The target is a SpoVT-AbrB domain-containing protein from Candidatus Diapherotrites.

Target sequence: MDSTNLKIDSKGRIMLPKSFRESLGIKTGENLCLELDKTNERLLLFPIEKTGRKLLITLKDVSGSLSKVARILADNHVDLIYTESRSVKRKKEAVWIVVADFSNADLNKIKKDLKKDKDIIKVSFEKMN

Starting minibinder: GRELTYVDVLEMAEKYSHDILGVSRSEIVNISILRFRGEVRDSNGEIVMGNVYDVILKAENREVELIIPAQ

Predicted structure:
């Protein structure tokens, strides 16, 4: 059984149990992604390579838009770990958040491929370190 | 048999929302997909480690969570 209770201290800190760190191969100084999933009221914590990035895509909220973007990312060899789509303007716009490893991908080509699509309004990358 | 990809899983989630939940894309508030390594059963019923997708679909009055092994 791989669960435990953690206590948060007065500075907002928690300690990852040694056994959990060993199970995931987490070492001192390595990058972790901490993602707040407000919609589902959870924190997601996972290892990510230094080539990991957060991609934010604003797109028209129409049928098939997410699958189309996912195909572009997969064709560009993006290793997707976490994604979330939120409606921003109901029936008009959504934001798609992608946390992925881009070590095998050309970021400029991805931007170019995404911007060719008329349903994609905005594309931005956020560095994870 | 090939392993399911995140493209396959996203398409499955969209199809599930339409075919099972009976909701249109405009009714979907949130789709969340996380890939993780977990215990799955192979064709012989044996437990192995494999990719698993945790999918949450939320519409106005409906919420479902799907656990989809990639195998």
């Amino acid at each position: 059984m791989d669960s435990t209770n953690l206590k948060i201290d007065s500075k907002g800190r928690i300690m990852l149990p040694k056994s959990f760190r060993e199970s995931l191969g987490i070492k001192t100084g390595e990058n972790l992604c901490l993602e707040l999933d407000k919609t589902n009221e959870r924190l997601l914590l996972f290892p990510i390579e230094k080539t990991g990035r957060k991609l934010l895509i604003t797109l028209k909220d129409v049928s098939g838009s997410l699958s189309k973007v996912a195909r572009i990312l997969a064709d560009n060899h993006v290793d997707l770990i976490y994604t979330e789509s939120r409606s921003v303007k109901r029936k008009k716009e959504a934001v798609w958040i992608v946390v992925a490893d881009f070590s095998n991908a050309d970021l400029n080509k991805i931007k170019k491929d995404l911007k060719k699509d008329k349903d994609i309004i905005k594309v931005s990358f956020e560095k994870m370190n | 048999g090939r392993e399911l990809t995140y493209v396959d899983v996203l398409e499955m989630a969209e199809k599930y929302s339409h075919d099972i939940l009976g909701v249109s894309r405009s009714e979907i508030v949130n789709i969340s997909i996380l890939r993780f390594r977990g215990e799955v059963r192979d064709s012989n019923g044996e437990i192995v480690m494999g990719n698993v997708y945790d999918v949450i679909l939320k519409a106005e009055n409906r919420e479902v969570e799907l656990i989809i092994p990639a195998q």

All structures and outcomes here are computed, and none has been confirmed by experiment.

The first step is Arg35His, on the binder's first strand, and predicted affinity falls sharply. Histidine keeps the hydrogen bonds to the backbone of target Leu80 and Ile81, but loses arginine's salt bridge with target Asp79. That charge pair probably matters, and the starting design stays.

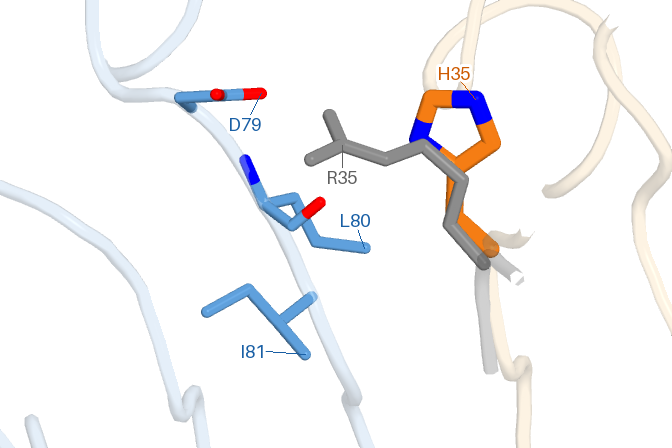
Arg35His beside target Asp79, Leu80 and Ile81, with the old side chain gray, the new one orange and target residues blue. In every panel, a dashed line is a polar contact in that particular model; a bond that most other predictions lack is treated as absent in the text.

Glu11Asp, in the binder's first helix, underperforms in silico. Glutamate only grazes target Ser67 and Arg71, while the shorter aspartate hydrogen-bonds to Ser67. The contacts don't explain the decline.

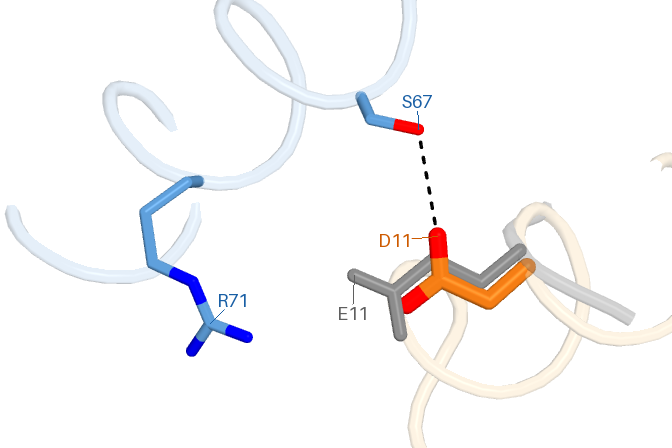
Glu11Asp with target Ser67 and Arg71.

Tyr6Glu, in the same helix, is predicted to be very damaging. Tyrosine rests against target Ala70, Ala74 and Leu80 and hydrogen-bonds to the backbone of Ala74 and Val78. Glutamate touches target Leu80 and bonds to Thr83, but a charge is probably a poor substitute for a ring on this largely nonpolar patch.

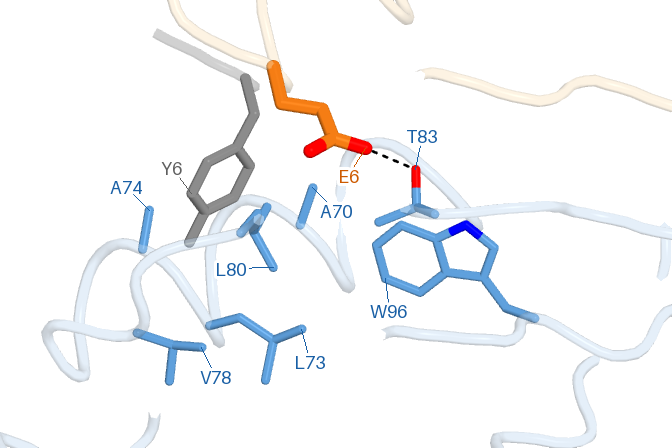
Tyr6Glu among target residues including Ala70, Ala74, Leu80 and Thr83.

Back on the first strand, Leu34Pro is predicted to weaken binding greatly. Leucine nestles against target Phe46, Ile81 and Tyr82, whereas the proline variant cannot be placed reliably. Proline lacks an amide hydrogen and restricts the backbone, so it may distort the strand that pairs with the target.

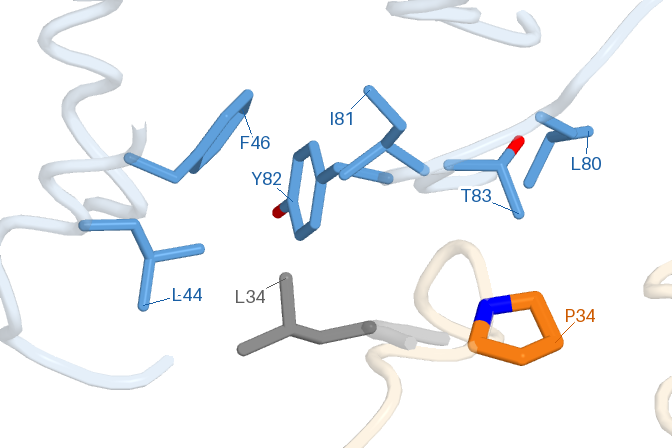
Leu34Pro laid onto the earlier pose, near target Phe46, Ile81 and Tyr82.

With Asn30Glu, on that strand too, predicted affinity falls steeply. Asparagine touches target Thr39 and hydrogen-bonds to Glu84 and the Ser85 backbone. Glutamate gains a salt bridge with target Arg86 but brings its negative charge close to Glu84. Repulsion and lost hydrogen bonds plausibly outweigh the gain.

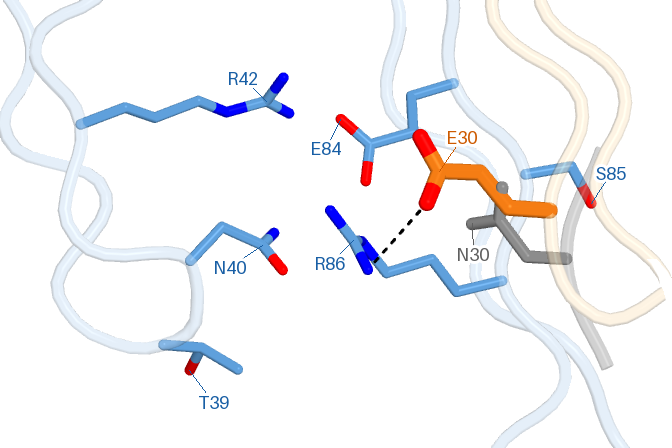
Asn30Glu with target Thr39, Glu84, Ser85 and Arg86.

Lys58Phe, on the binder's second strand, underperforms badly in silico. Lysine hydrogen-bonds to target Asn40 and the backbone of Thr39, while phenylalanine merely leans on them. This polar loop seems to prefer a hydrogen-bond donor.

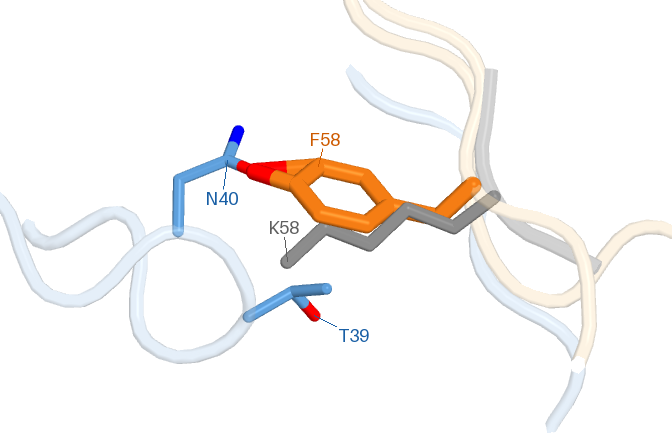
Lys58Phe beside target Thr39 and Asn40.

Tyr6Phe is predicted to strengthen binding. Removing the hydroxyl ends the hydrogen bonds to target Ala74 and Val78, and the ring now lies along target Leu80, Ile81, Tyr82 and Thr83. Freed of those bonds, it may settle more snugly against the target's strand. This becomes the best design so far, and the next step builds on it.

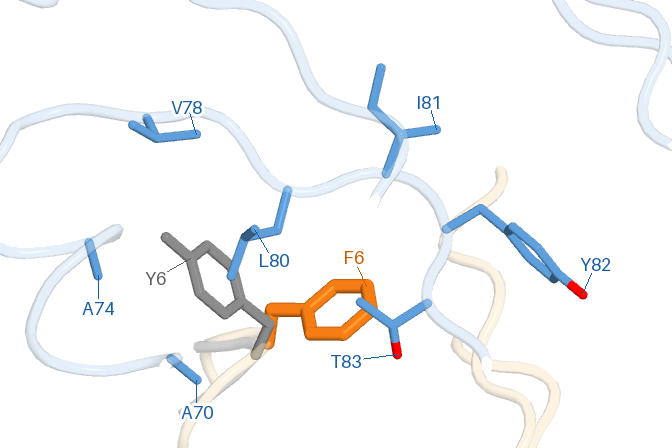
Tyr6Phe with target Ala74, Val78 and Leu80 through Thr83.

Ile33His, on the first strand, is predicted to be severely damaging. Isoleucine pairs backbone to backbone with target Thr83, and the histidine variant finds no dependable placement. Isoleucine's branching close to the backbone favors strands, so it may help hold this segment in shape.

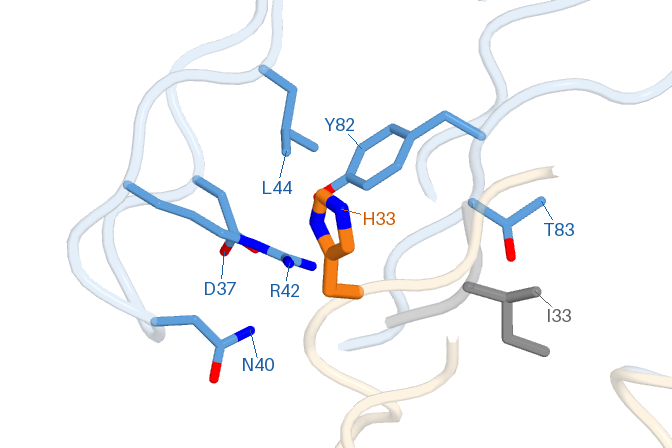
Ile33His laid onto the earlier pose, near target Tyr82 and Thr83.

The helix mutation Leu10Trp makes predicted affinity fall. Leucine touches target Leu66; tryptophan keeps that contact, reaches target Trp96 and hydrogen-bonds to Thr83. However, binder Asn30 and Ile31 lose hydrogen bonds to the target, suggesting that the bulky ring nudges the strand out of position.

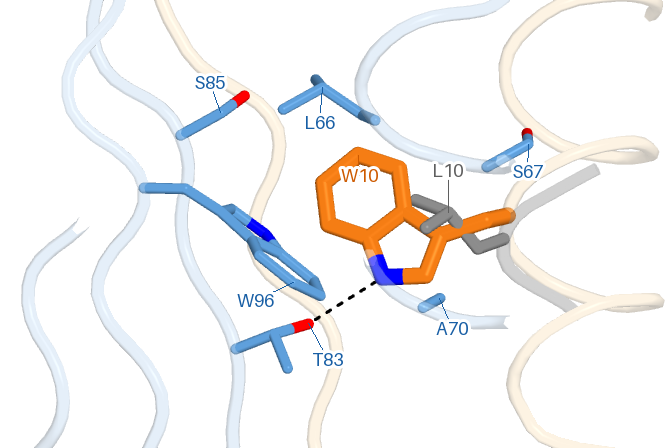
Leu10Trp among target Leu66, Thr83 and Trp96.

Arg35His returns, now alongside binder Phe6, and underperforms by a wide margin in silico. Backbone pairing with target Ile81 survives, but the Asp79 salt bridge and the Leu80 hydrogen bond disappear. Histidine, shorter and mostly neutral, appears unable to stand in for arginine in either setting.

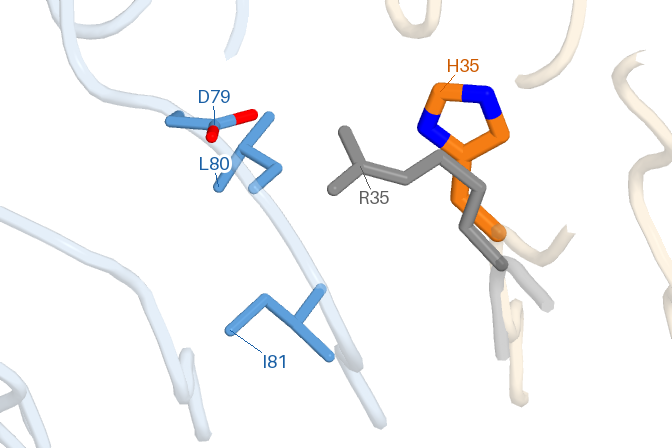
Arg35His with target Asp79, Leu80 and Ile81.

Ile28Leu, in the loop before the first strand, is predicted to be tolerated, with essentially no change. Both residues hydrogen-bond to target Ser87 through their backbone, which may explain why the swap matters little. The best design so far keeps isoleucine.

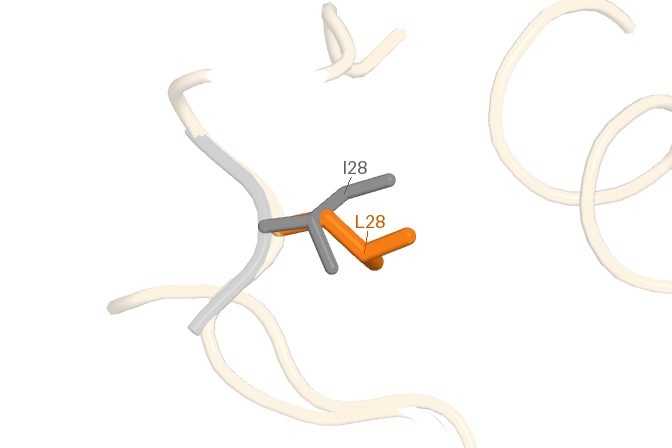
Ile28Leu, with no target residue near enough to draw.

Arg35Leu is predicted to weaken binding substantially. Leucine retains the backbone pairing with target Ile81, but its side chain can form neither the salt bridge to Asp79 nor the hydrogen bond to Leu80. Together with the histidine results, this points to a need for a long, positive side chain.

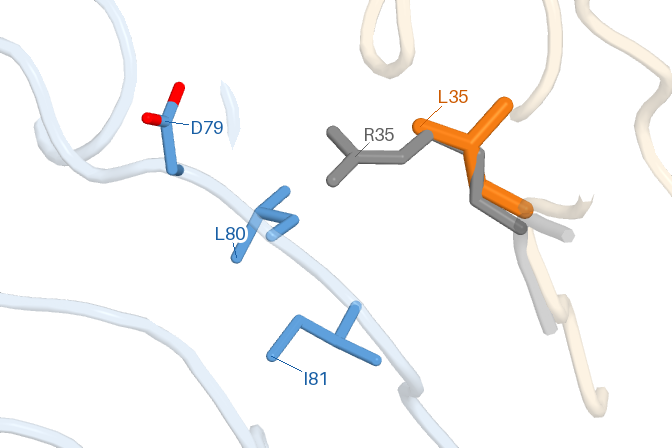
Arg35Leu beside target Asp79, Leu80 and Ile81.

After Ile33Leu, predicted affinity falls a long way. Leucine preserves the backbone pairing with target Thr83 and even adds packing there, but binder Phe6 loses touch with target Ile81 and Tyr82. Hydrophobicity alone seems insufficient: isoleucine's shape may help position its neighbors.

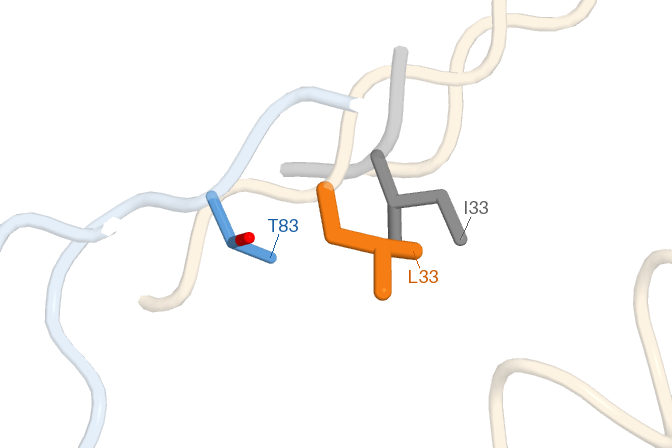
Ile33Leu next to target Thr83.

Arg25Leu, in a binder loop, underperforms in silico. Arginine lies against target Asp61 and Val62, forming a salt bridge with the former. Leucine instead bonds to Asp61 through its backbone and touches target Leu66, while binder Val29 loses its pairing with target Ser87. Either loss could be responsible.

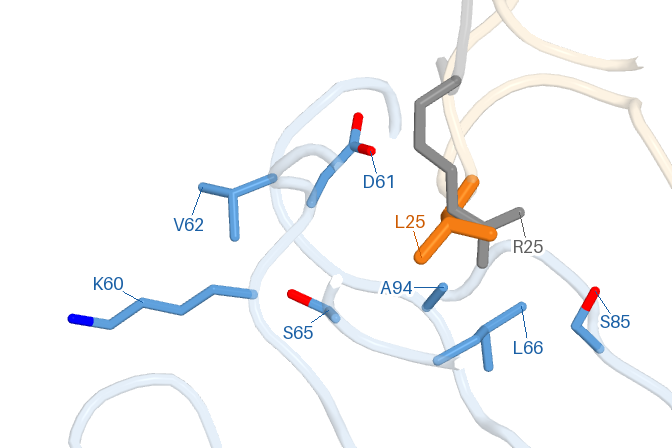
Arg25Leu, with the old binder laid onto the new pose, near target Asp61, Val62 and Leu66.

Ile33Gln is predicted to be highly damaging. Where isoleucine pairs with target Thr83, glutamine leaves the binding arrangement uncertain. As with histidine and leucine, the likely problem is the loss of isoleucine's particular shape and strand preference.

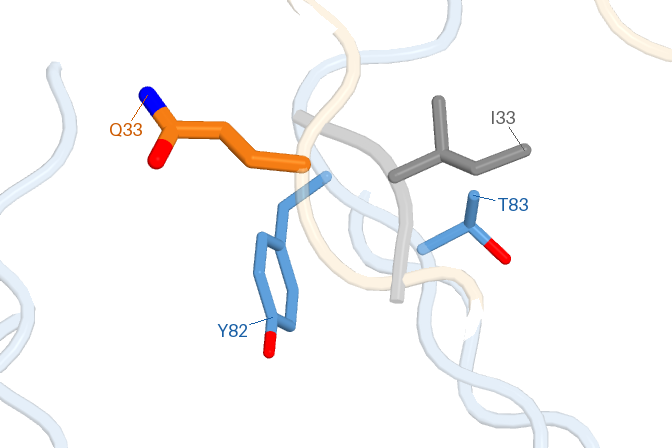
Ile33Gln with target Tyr82 and Thr83.

With Asn30Ser, predicted affinity rises. Asparagine's links to target Thr39, Asn40, Glu84 and Ser85 give way to serine resting against Arg86. The contacts don't readily explain the gain, though a small, neutral side chain may fit more easily here. Serine joins Phe6 in the best design so far.

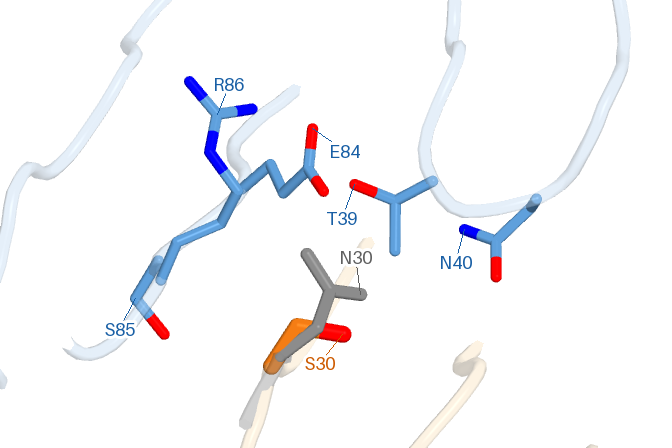
Asn30Ser among target Thr39, Asn40, Glu84, Ser85 and Arg86.

Arg62Lys, on the binder's third strand, is predicted to be advantageous and is kept. Neither residue makes lasting contact with the target, so the effect is presumably indirect. Binder Leu10 gains packing against target Ala70 and Trp96, and binder Glu11 against target Ser67, while binder Arg25 loses its salt bridge with target Asp61.

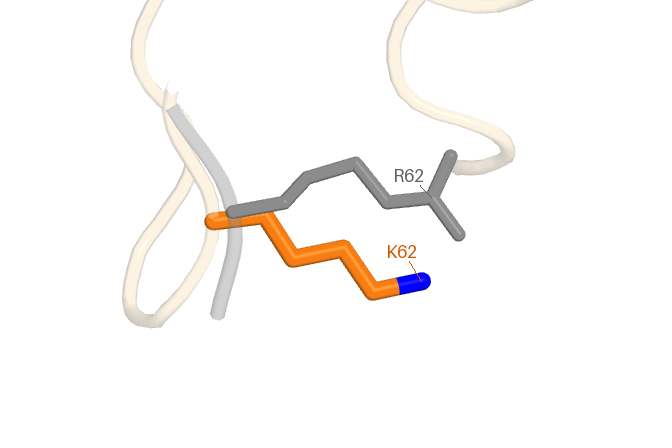
Arg62Lys, with no target residue close enough to show.

The overall best design carries Tyr6Phe, Asn30Ser and Arg62Lys. It far outperforms the start in silico, and its interface is modelled with confidence.

Final sequence: GRELTFVDVLEMAEKYSHDILGVSRSEIVSISILRFRGEVRDSNGEIVMGNVYDVILKAENKEVELIIPAQ

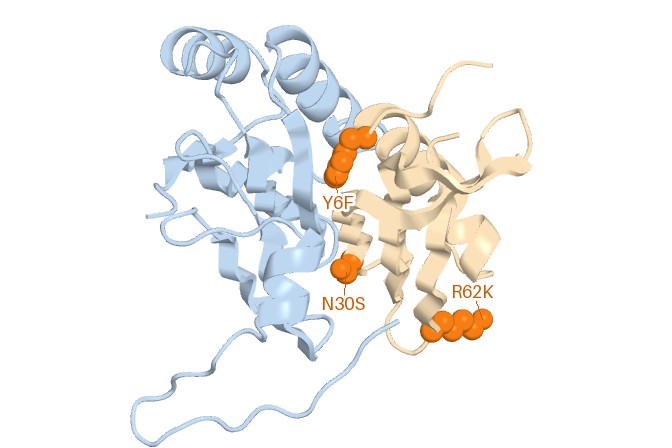
The final complex, with the target pale blue, the binder pale orange and the Tyr6Phe, Asn30Ser and Arg62Lys side chains as orange spheres.

Against this target, the predictions favor a binder strand whose positions 29, 31, 33 and 35 pair with the backbone of target Ser87, Ser85, Thr83 and Ile81. Along it, they prefer isoleucine at 33, leucine at 34 against target Phe46 and Tyr82, and arginine at 35 for target Asp79. Position 30 suits a small, neutral serine, which in the final model hydrogen-bonds to target Glu84 and the Ser85 backbone.

On the binder's helix, the predictions favor a nonpolar ring at 6, leucine over tryptophan at 10 and glutamate over aspartate at 11. Binder Val7 covers target Ala70 and Arg71, and binder Glu14 hydrogen-bonds around target Ser67. On the second strand, Asp54 pairs with target Arg42, and Lys58 donates hydrogen bonds to target Thr39 and Asn40. The predictions argue against negative charge at binder positions 6 and 30, proline at 34, losing the positive charge at 35, a nonpolar ring at 58 and even a conservative swap at 33.